# Fitting a nanobody to an acylphosphatase-like protein

An arginine stands out on one helix of our target, offering both a positive charge and a long side chain to lean against. Around it lie a leucine, a glutamine, the start of another helix and a nearby loop. The target is an acylphosphatase-like domain-containing protein from a marine metagenome, and the binder is a 119-residue nanobody.

Target sequence: MSKITRFVVKGHVQGVGFRWATREQALQRGLCGWVQNCSDGSVEVLAKGAENTLSSFKTWLWQGPSGSRVSEIHVTLKEEESVADTFYIR

Starting nanobody: QVQLQESGGGLVQSGGSLRLSCAASRNISILVVVGWYRQAPGNQRELVASITTPGEIDYVDSVKGRFTISRDIAENTVYLQMNSLNPEDTAVYYCKGRRVIDGELVGYWGKGTQVTVSS

Predicted structure:
Amino acid sequence: MSKITRFVVKGHVQGVGFRWATREQALQRGLCGWVQNCSDGSVEVLAKGAENTLSSFKTWLWQGPSGSRVSEIHVTLKEEESVADTFYIR
Amino acid sequence: QVQLQESGGGLVQSGGSLRLSCAASRNISILVVVGWYRQAPGNQRELVASITTPGEIDYVDSVKGRFTISRDIAENTVYLQMNSLNPEDTAVYYCKGRRVIDGELVGYWGKGTQVTVSS
Repeated sequence: MSKITRFVVKGHVQGVGFRWATREQALQRGLCGWVQNCSDGSVEVLAKGAENTLSSFKTWLWQGPSGSRVSEIHVTLKEEESVADTFYIR
Repeated sequence: QVQLQESGGGLVQSGGSLRLSCAASRNISILVVVGWYRQAPGNQRELVASITTPGEIDYVDSVKGRFTISRDIAENTVYLQMNSLNPEDTAVYYCKGRRVIDGELVGYWGKGTQVTVSS
């Protein structure tokens, strides 16, 4: 069963390679969606995939790449939304 | 390209077990996710179980506790152990693998193997 989940990652998460690391982790799990920097300093992620795979991906987001510090992750389940057949940085 | 071939299907009585194999023509590690799907007559093909490169495993609710997906990298094979089978599990079972090529997920399907569970 595929689900679509939005993550807003807060902390010291921009300028530390977070978006590139997120794309790598998503692709190696076969997740589709996107990641972007937000003007408030957070990183926003939309991911489509299976439930346990998304749960494991969320666990990785808490860790983040070396040099990052994640303080909060806000999670929202999304209804059907257009999602590309890949994972990209926007 | 990657070729996938399923085997291990057949006829089994209710309550029985089967083990399906999905053999890859290339190193199975290049597939970031491998899933088992099934299609009963008149139905859409549905995901049954999947395993990702880091090792995340997902099952559809109807098979949890009865089916187990596993991967053997040395044998280039993904397995689906199916226990406590019932007639509603009757379907053609397909293996699908996905690979990242130039930043895109590219899927490969096997040709399928028939599983028939008699009452």

Numbering runs sequentially along each chain and follows no antibody scheme. Every structure and outcome here comes from computation, with nothing measured at the bench. Each round makes one substitution in the parent sequence, meaning the best nanobody so far, within the binding loops CDR1, CDR2 and CDR3.

## Round 1: Val100Ile

Problem: Val100 in CDR3 rests against the target's Leu27. Might the Val100Ile variant be expected to bind more poorly?

Solution: Yes, far poorer binding is expected, so valine stays. The variant has no reliable placement on the target. One possibility is that this hydrophobic contact leaves no room for another carbon.

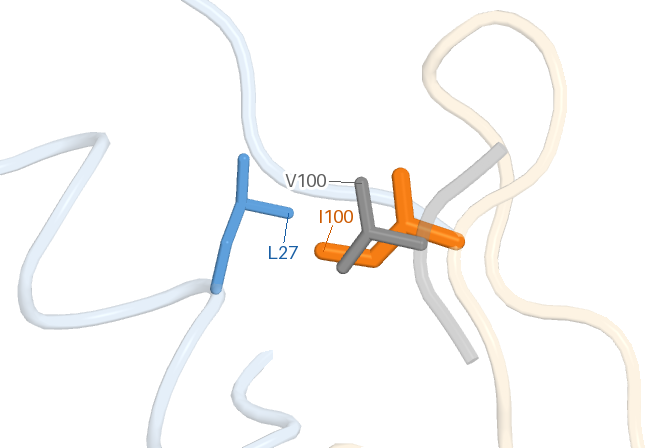
Val100Ile beside target Leu27, with the old side chain gray, the new one orange and the target blue. Here and below, any dashes link polar atoms that lie close in one sampled model; the text goes by what most predictions agree on, which may be fewer bonds.

## Round 2: Val32Leu

Problem: Val32 in CDR1 touches target Gln28. How would Val32Leu change the nanobody's engagement with the target?

Solution: It greatly weakens predicted engagement and is dropped. No convincing bound arrangement emerges, though leucine's longer reach could plausibly crowd the target helix.

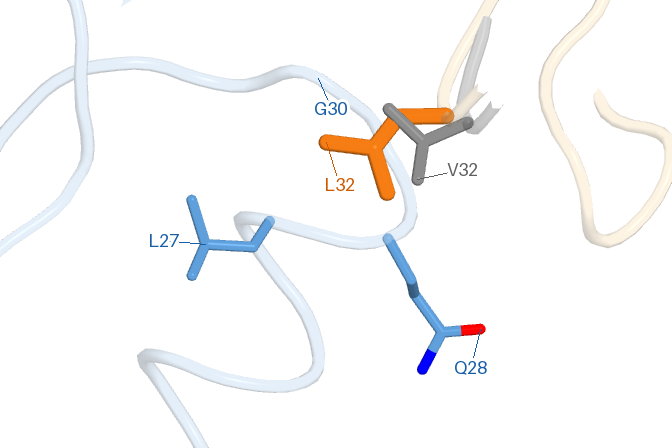
Val32Leu, overlaid on the parent's pose, with target Leu27, Gln28 and Gly30.

## Round 3: Leu105Val

Problem: Leu105 in CDR3 lies against target Leu27 and Gly30. What does Leu105Val do to affinity?

Solution: It lowers predicted affinity sharply, and leucine remains. The complex is too uncertain to read contacts from. Valine branches right beside the backbone and may be unable to follow leucine into the space next to the target's glycine.

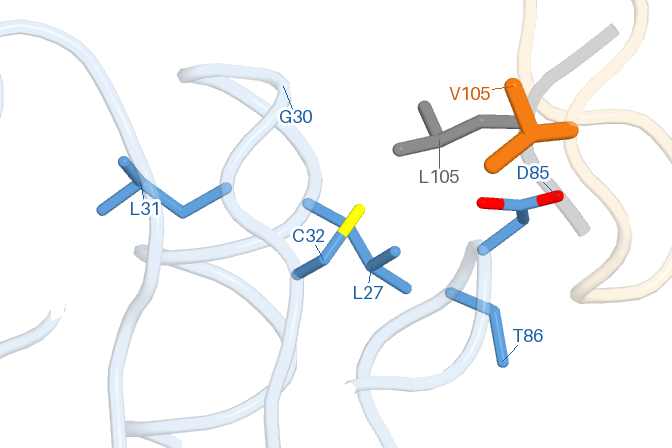
Leu105Val, overlaid on the parent's pose, with target residues including Leu27, Gly30 and Thr86.

## Round 4: Ile57Pro

Problem: Ile57 in CDR2 makes a backbone hydrogen bond to target Asn52. Is Ile57Pro good or bad for binding?

Solution: Very bad, by the prediction, so the parent sequence stands. The variant cannot be placed with confidence. Proline restricts backbone geometry and may distort this stretch of CDR2.

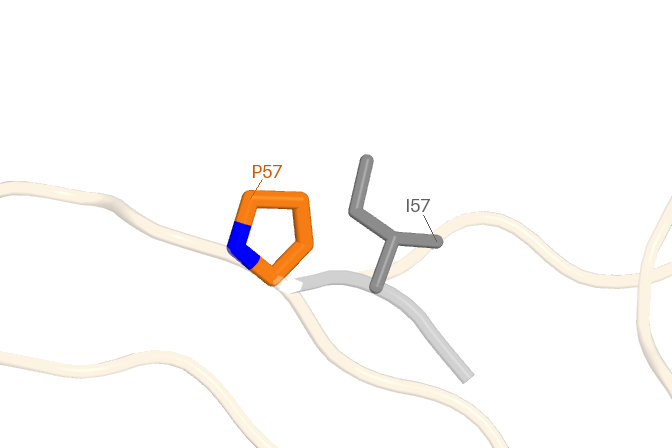
Ile57Pro, with no target residue near enough to draw.

## Round 5: Ile57Tyr

Problem: The nanobody's Ile57, with its backbone bond to target Asn52, now becomes aromatic. Would Ile57Tyr outcompete the parent sequence for the target?

Solution: No, it is predicted to lose by a wide margin and is discarded. Again there is no dependable pose. Tyrosine can make the same backbone bonds as isoleucine, which suggests that the side chain matters indirectly, perhaps by supporting the loop.

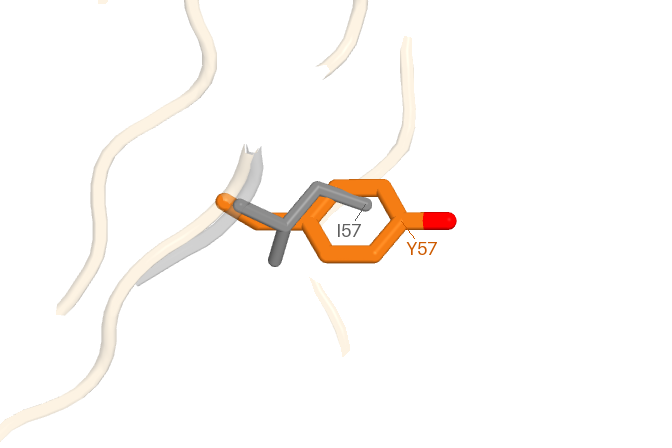
Ile57Tyr, with no target residue within drawing range.

## Round 6: Glu104Gln

Problem: Glu104 in CDR3 only grazes target Thr86. Does Glu104Gln undermine what the parent sequence already does well?

Solution: No, it builds on it, improving predicted binding, and is carried forward. Gln104 settles against target Thr86. The substitution also removes a negative charge near the target's Asp85, so relief from repulsion is a plausible cause.

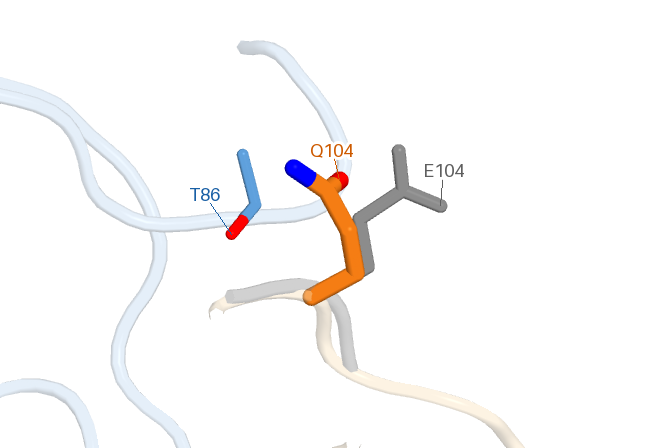
Glu104Gln beside target Thr86.

## Round 7: Glu56Ser

Problem: Glu56 in CDR2 contacts target Arg29, Thr53 and Ser56, forming a salt bridge with the arginine and a hydrogen bond with the serine. Might Glu56Ser be expected to bind more poorly?

Solution: Yes, poorer binding is expected, and the substitution is dropped. The new serine makes just a hydrogen bond to target Thr53, probably too little to replace the charge pairing and packing.

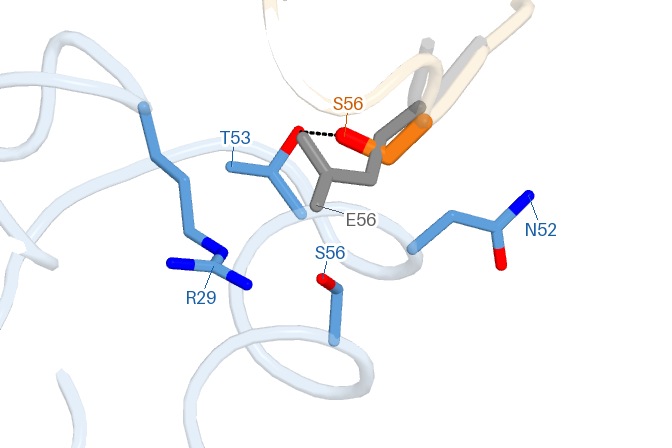
Glu56Ser with target Arg29, Asn52, Thr53 and Ser56.

## Round 8: Leu105Ile

Problem: The nanobody's Leu105 covers target Leu27 and Gly30. How would Leu105Ile, which rearranges the same atoms, change engagement?

Solution: It weakens modelled engagement severely, so leucine stays. Isoleucine keeps both contacts and adds target Thr86, so the contacts alone don't explain the loss. Like valine, it branches beside the backbone, a shape this position may not tolerate.

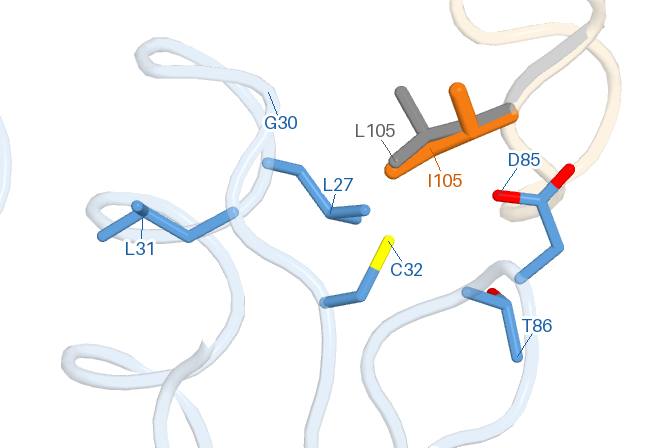
Leu105Ile with target residues including Leu27, Gly30 and Thr86.

## Round 9: Thr53Asp

Problem: The nanobody's own Thr53, in CDR2, lightly brushes target Gln28. What does Thr53Asp do to affinity?

Solution: Predicted affinity falls steeply, and threonine is retained. With no trustworthy complex, the cause is unclear. Aspartate might disturb the loop or bring an unpaired charge to the interface.

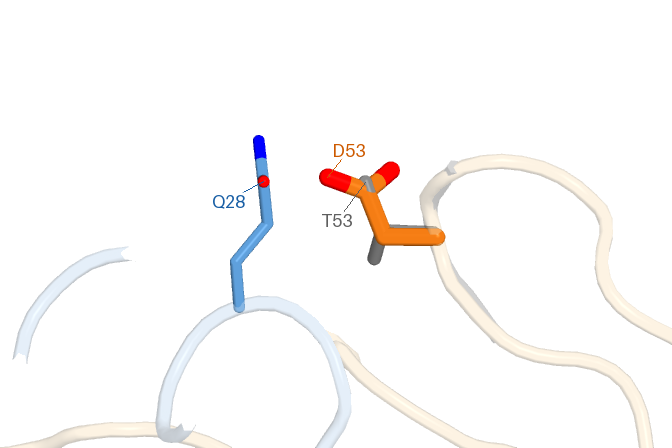
Thr53Asp beside target Gln28.

## Round 10: Gln104Ile

Problem: The nanobody's Gln104 sits against target Thr86. Is Gln104Ile good or bad for binding?

Solution: Neither, as predicted binding is about the same, and glutamine stays. Isoleucine hardly reaches target Thr86 yet does as well. That suggests the gain in round 6 owes more to losing the charge than to adding the contact.

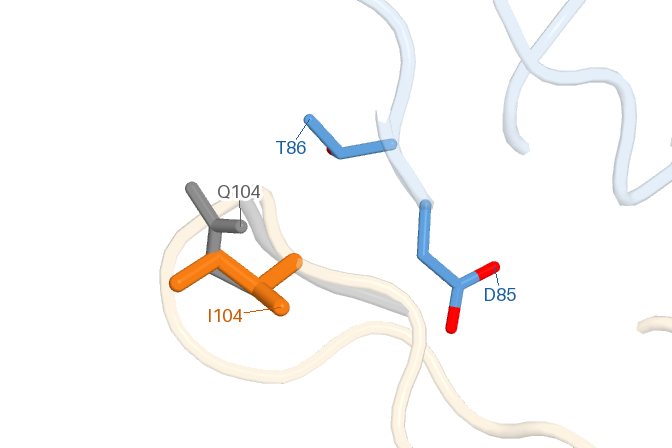
Gln104Ile with target Asp85 and Thr86.

## Round 11: Gly103Tyr

Problem: Gly103 in CDR3 offers a backbone hydrogen bond to target Thr86. Would Gly103Tyr outcompete the parent sequence?

Solution: Yes, the prediction suggests it would, and it becomes the new parent sequence. Tyrosine keeps the backbone bond and lies against target Arg23 and Leu27. Its ring probably helps by covering helix surface that glycine cannot reach.

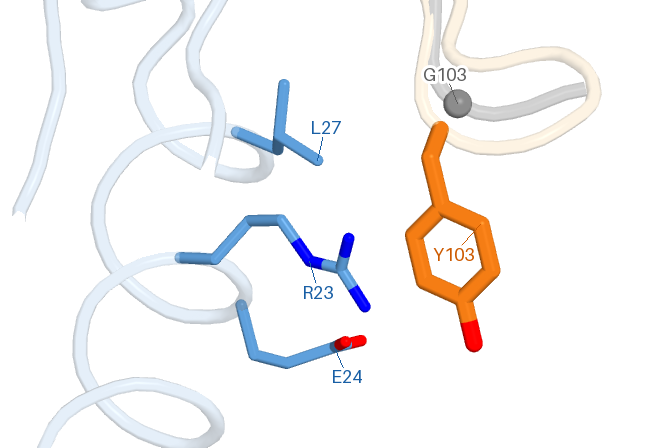
Gly103Tyr with target Arg23, Glu24 and Leu27.

## Round 12: Ile57Thr

Problem: The nanobody's Ile57 meets target Asn52 through a backbone bond. Does Ile57Thr undermine what the parent sequence does well?

Solution: Yes, predicted binding is far worse, and isoleucine remains. The backbone bond survives, and the nanobody's Tyr103 even gains contact with target Trp20. In CDR2, however, Pro54 loses its packing against target Gln28 and Arg29, as does Glu56 against that arginine. Isoleucine may brace the loop in a way that smaller, polar threonine cannot.

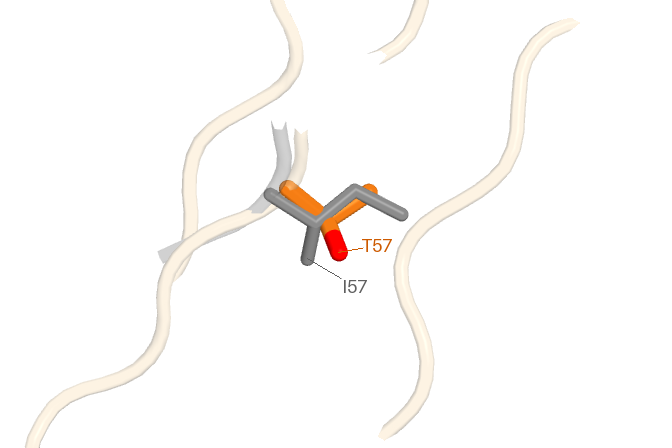
Ile57Thr, with no target residue close enough to show.

## Round 13: Tyr103Trp

Problem: The nanobody's Tyr103 touches target Arg23 and Leu27 and has a backbone bond to target Thr86. Might Tyr103Trp be expected to bind more poorly?

Solution: No, predicted binding is similar, and tyrosine stays. Tryptophan preserves those contacts and reaches target Trp20. A single ring may already supply most of the useful packing.

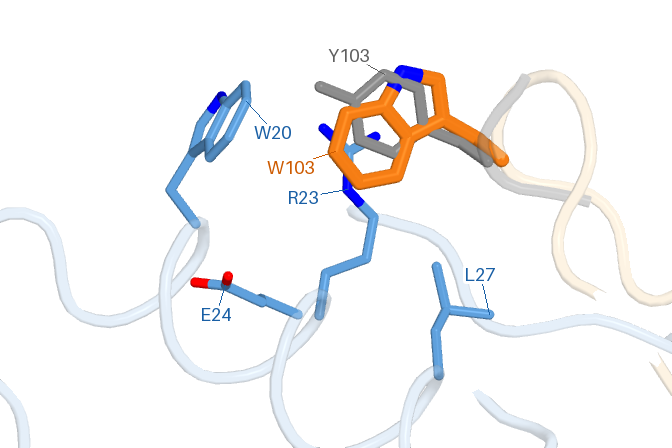
Tyr103Trp with target Trp20, Arg23, Glu24 and Leu27.

## Round 14: Tyr103Phe

Problem: Tyr103Phe removes the hydroxyl from the nanobody ring lying against target Arg23 and Leu27. How would it change engagement?

Solution: It leaves predicted engagement essentially unchanged, so the parent sequence stands. Phenylalanine keeps both contacts and the backbone bond to target Thr86, and adds target Trp20. The hydroxyl appears dispensable.

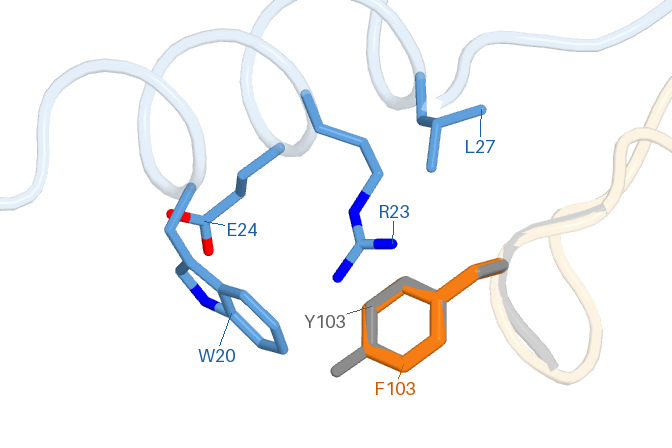
Tyr103Phe with target Trp20, Arg23, Glu24 and Leu27.

## Round 15: Asp58Glu

Problem: Asp58 in CDR2 nestles against target Ala50 and Asn52. It hydrogen-bonds to the backbone of target Glu51, Asn52 and Thr53, and to that threonine's side chain. What does Asp58Glu do to affinity?

Solution: It lowers computed affinity greatly and is rejected. Glutamate keeps the packing but hydrogen-bonds only to target Asn52, through backbone and side chain. Aspartate seems to cap the start of the target helix, where backbone NH groups need partners, and an extra carbon probably spoils that alignment.

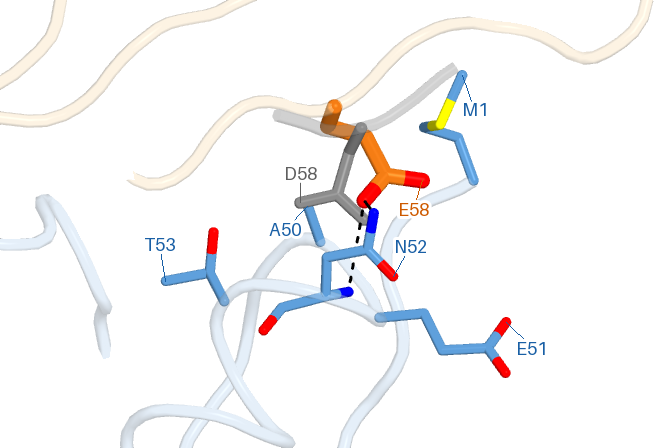
Asp58Glu with target Met1, Ala50, Glu51, Asn52 and Thr53.

## Round 16: Glu56Asp

Problem: The nanobody's Glu56 pairs with target Arg29, hydrogen-bonds to target Ser56, and presses against both as well as target Thr53. Is Glu56Asp good or bad for binding?

Solution: Good, according to the prediction, and it joins the parent sequence. Aspartate retains the salt bridge and hydrogen bond, though its packing narrows to target Thr53. The contacts don't explain the gain, but a shorter side chain may hold the same polar interactions at less cost in flexibility.

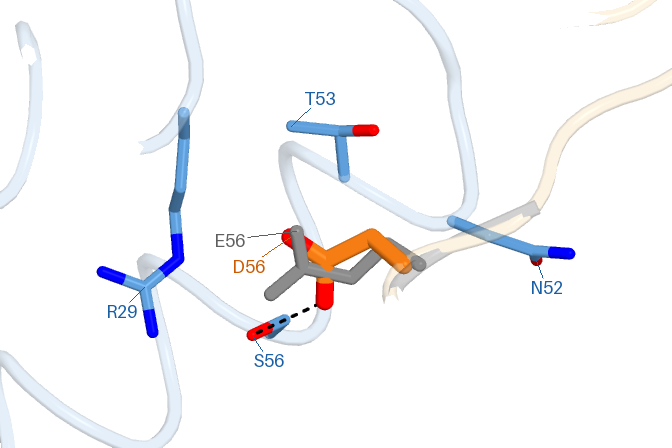
Glu56Asp with target Arg29, Asn52, Thr53 and Ser56.

## Round 17: Tyr103Ser

Problem: In the current parent sequence, Tyr103 leans on target Arg23 and keeps its backbone bond to target Thr86. Would Tyr103Ser outcompete that parent?

Solution: No, it is predicted to lose, and tyrosine stays. Serine preserves the backbone bond but trades packing against target Arg23 for a hydrogen bond to it. A broad aromatic surface seems to be worth more here.

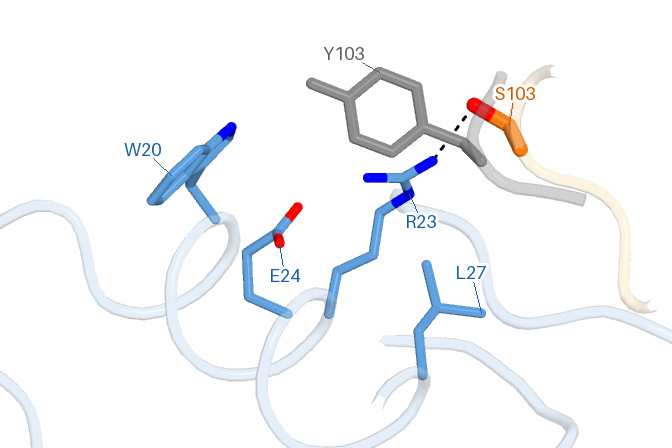
Tyr103Ser with target Trp20, Arg23, Glu24 and Leu27.

## The design with Glu56Asp, Gly103Tyr and Glu104Gln

Best sequence overall: QVQLQESGGGLVQSGGSLRLSCAASRNISILVVVGWYRQAPGNQRELVASITTPGDIDYVDSVKGRFTISRDIAENTVYLQMNSLNPEDTAVYYCKGRRVIDYQLVGYWGKGTQVTVSS

With these three substitutions, the nanobody is predicted to bind far better than the starting design, and its interface is modelled with confidence. Its Arg98 also forms a salt bridge with target Asp85, a contact absent at the start that cannot be assigned to any one substitution.

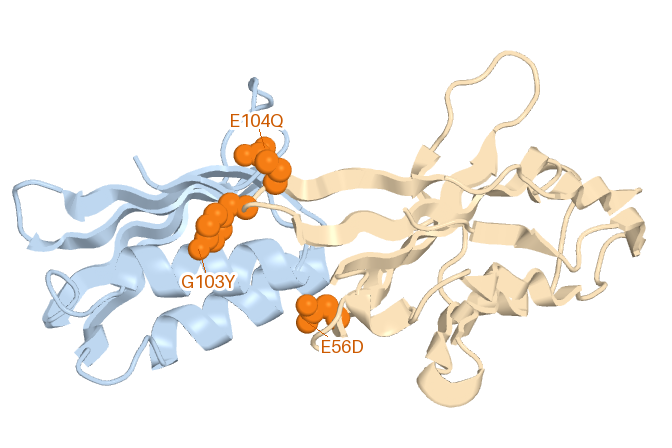
The final complex, with the target pale blue, the nanobody pale orange and the side chains changed by Glu56Asp, Gly103Tyr and Glu104Gln as orange spheres.

## What this target wants from a binder

In CDR2, the predictions favor two short acidic side chains. Asp58 meets the backbone at the start of the target helix carrying Glu51, Asn52 and Thr53, while Asp56 pairs with target Arg29. Glutamate is less favorable at both, especially at 58, and serine is a poor substitute at 56. Between them, Ile57 is strongly preferred to proline, tyrosine or threonine, probably as a support for the loop.

Against target Leu27, Gln28 and Gly30, the predictions favor precise hydrophobic shapes: the nanobody's Val32, Val100 and Leu105. Even the conservative changes in length or branching tried here carry large predicted penalties, as does aspartate in place of the nanobody's Thr53.

There is more freedom at CDR3 positions 103 and 104. The predictions favor an aromatic ring at 103 to lie against target Arg23, with tyrosine, phenylalanine and tryptophan about equal and glycine or serine weaker. At 104, near target Asp85 and Thr86, they favor an uncharged residue such as glutamine or isoleucine over glutamate.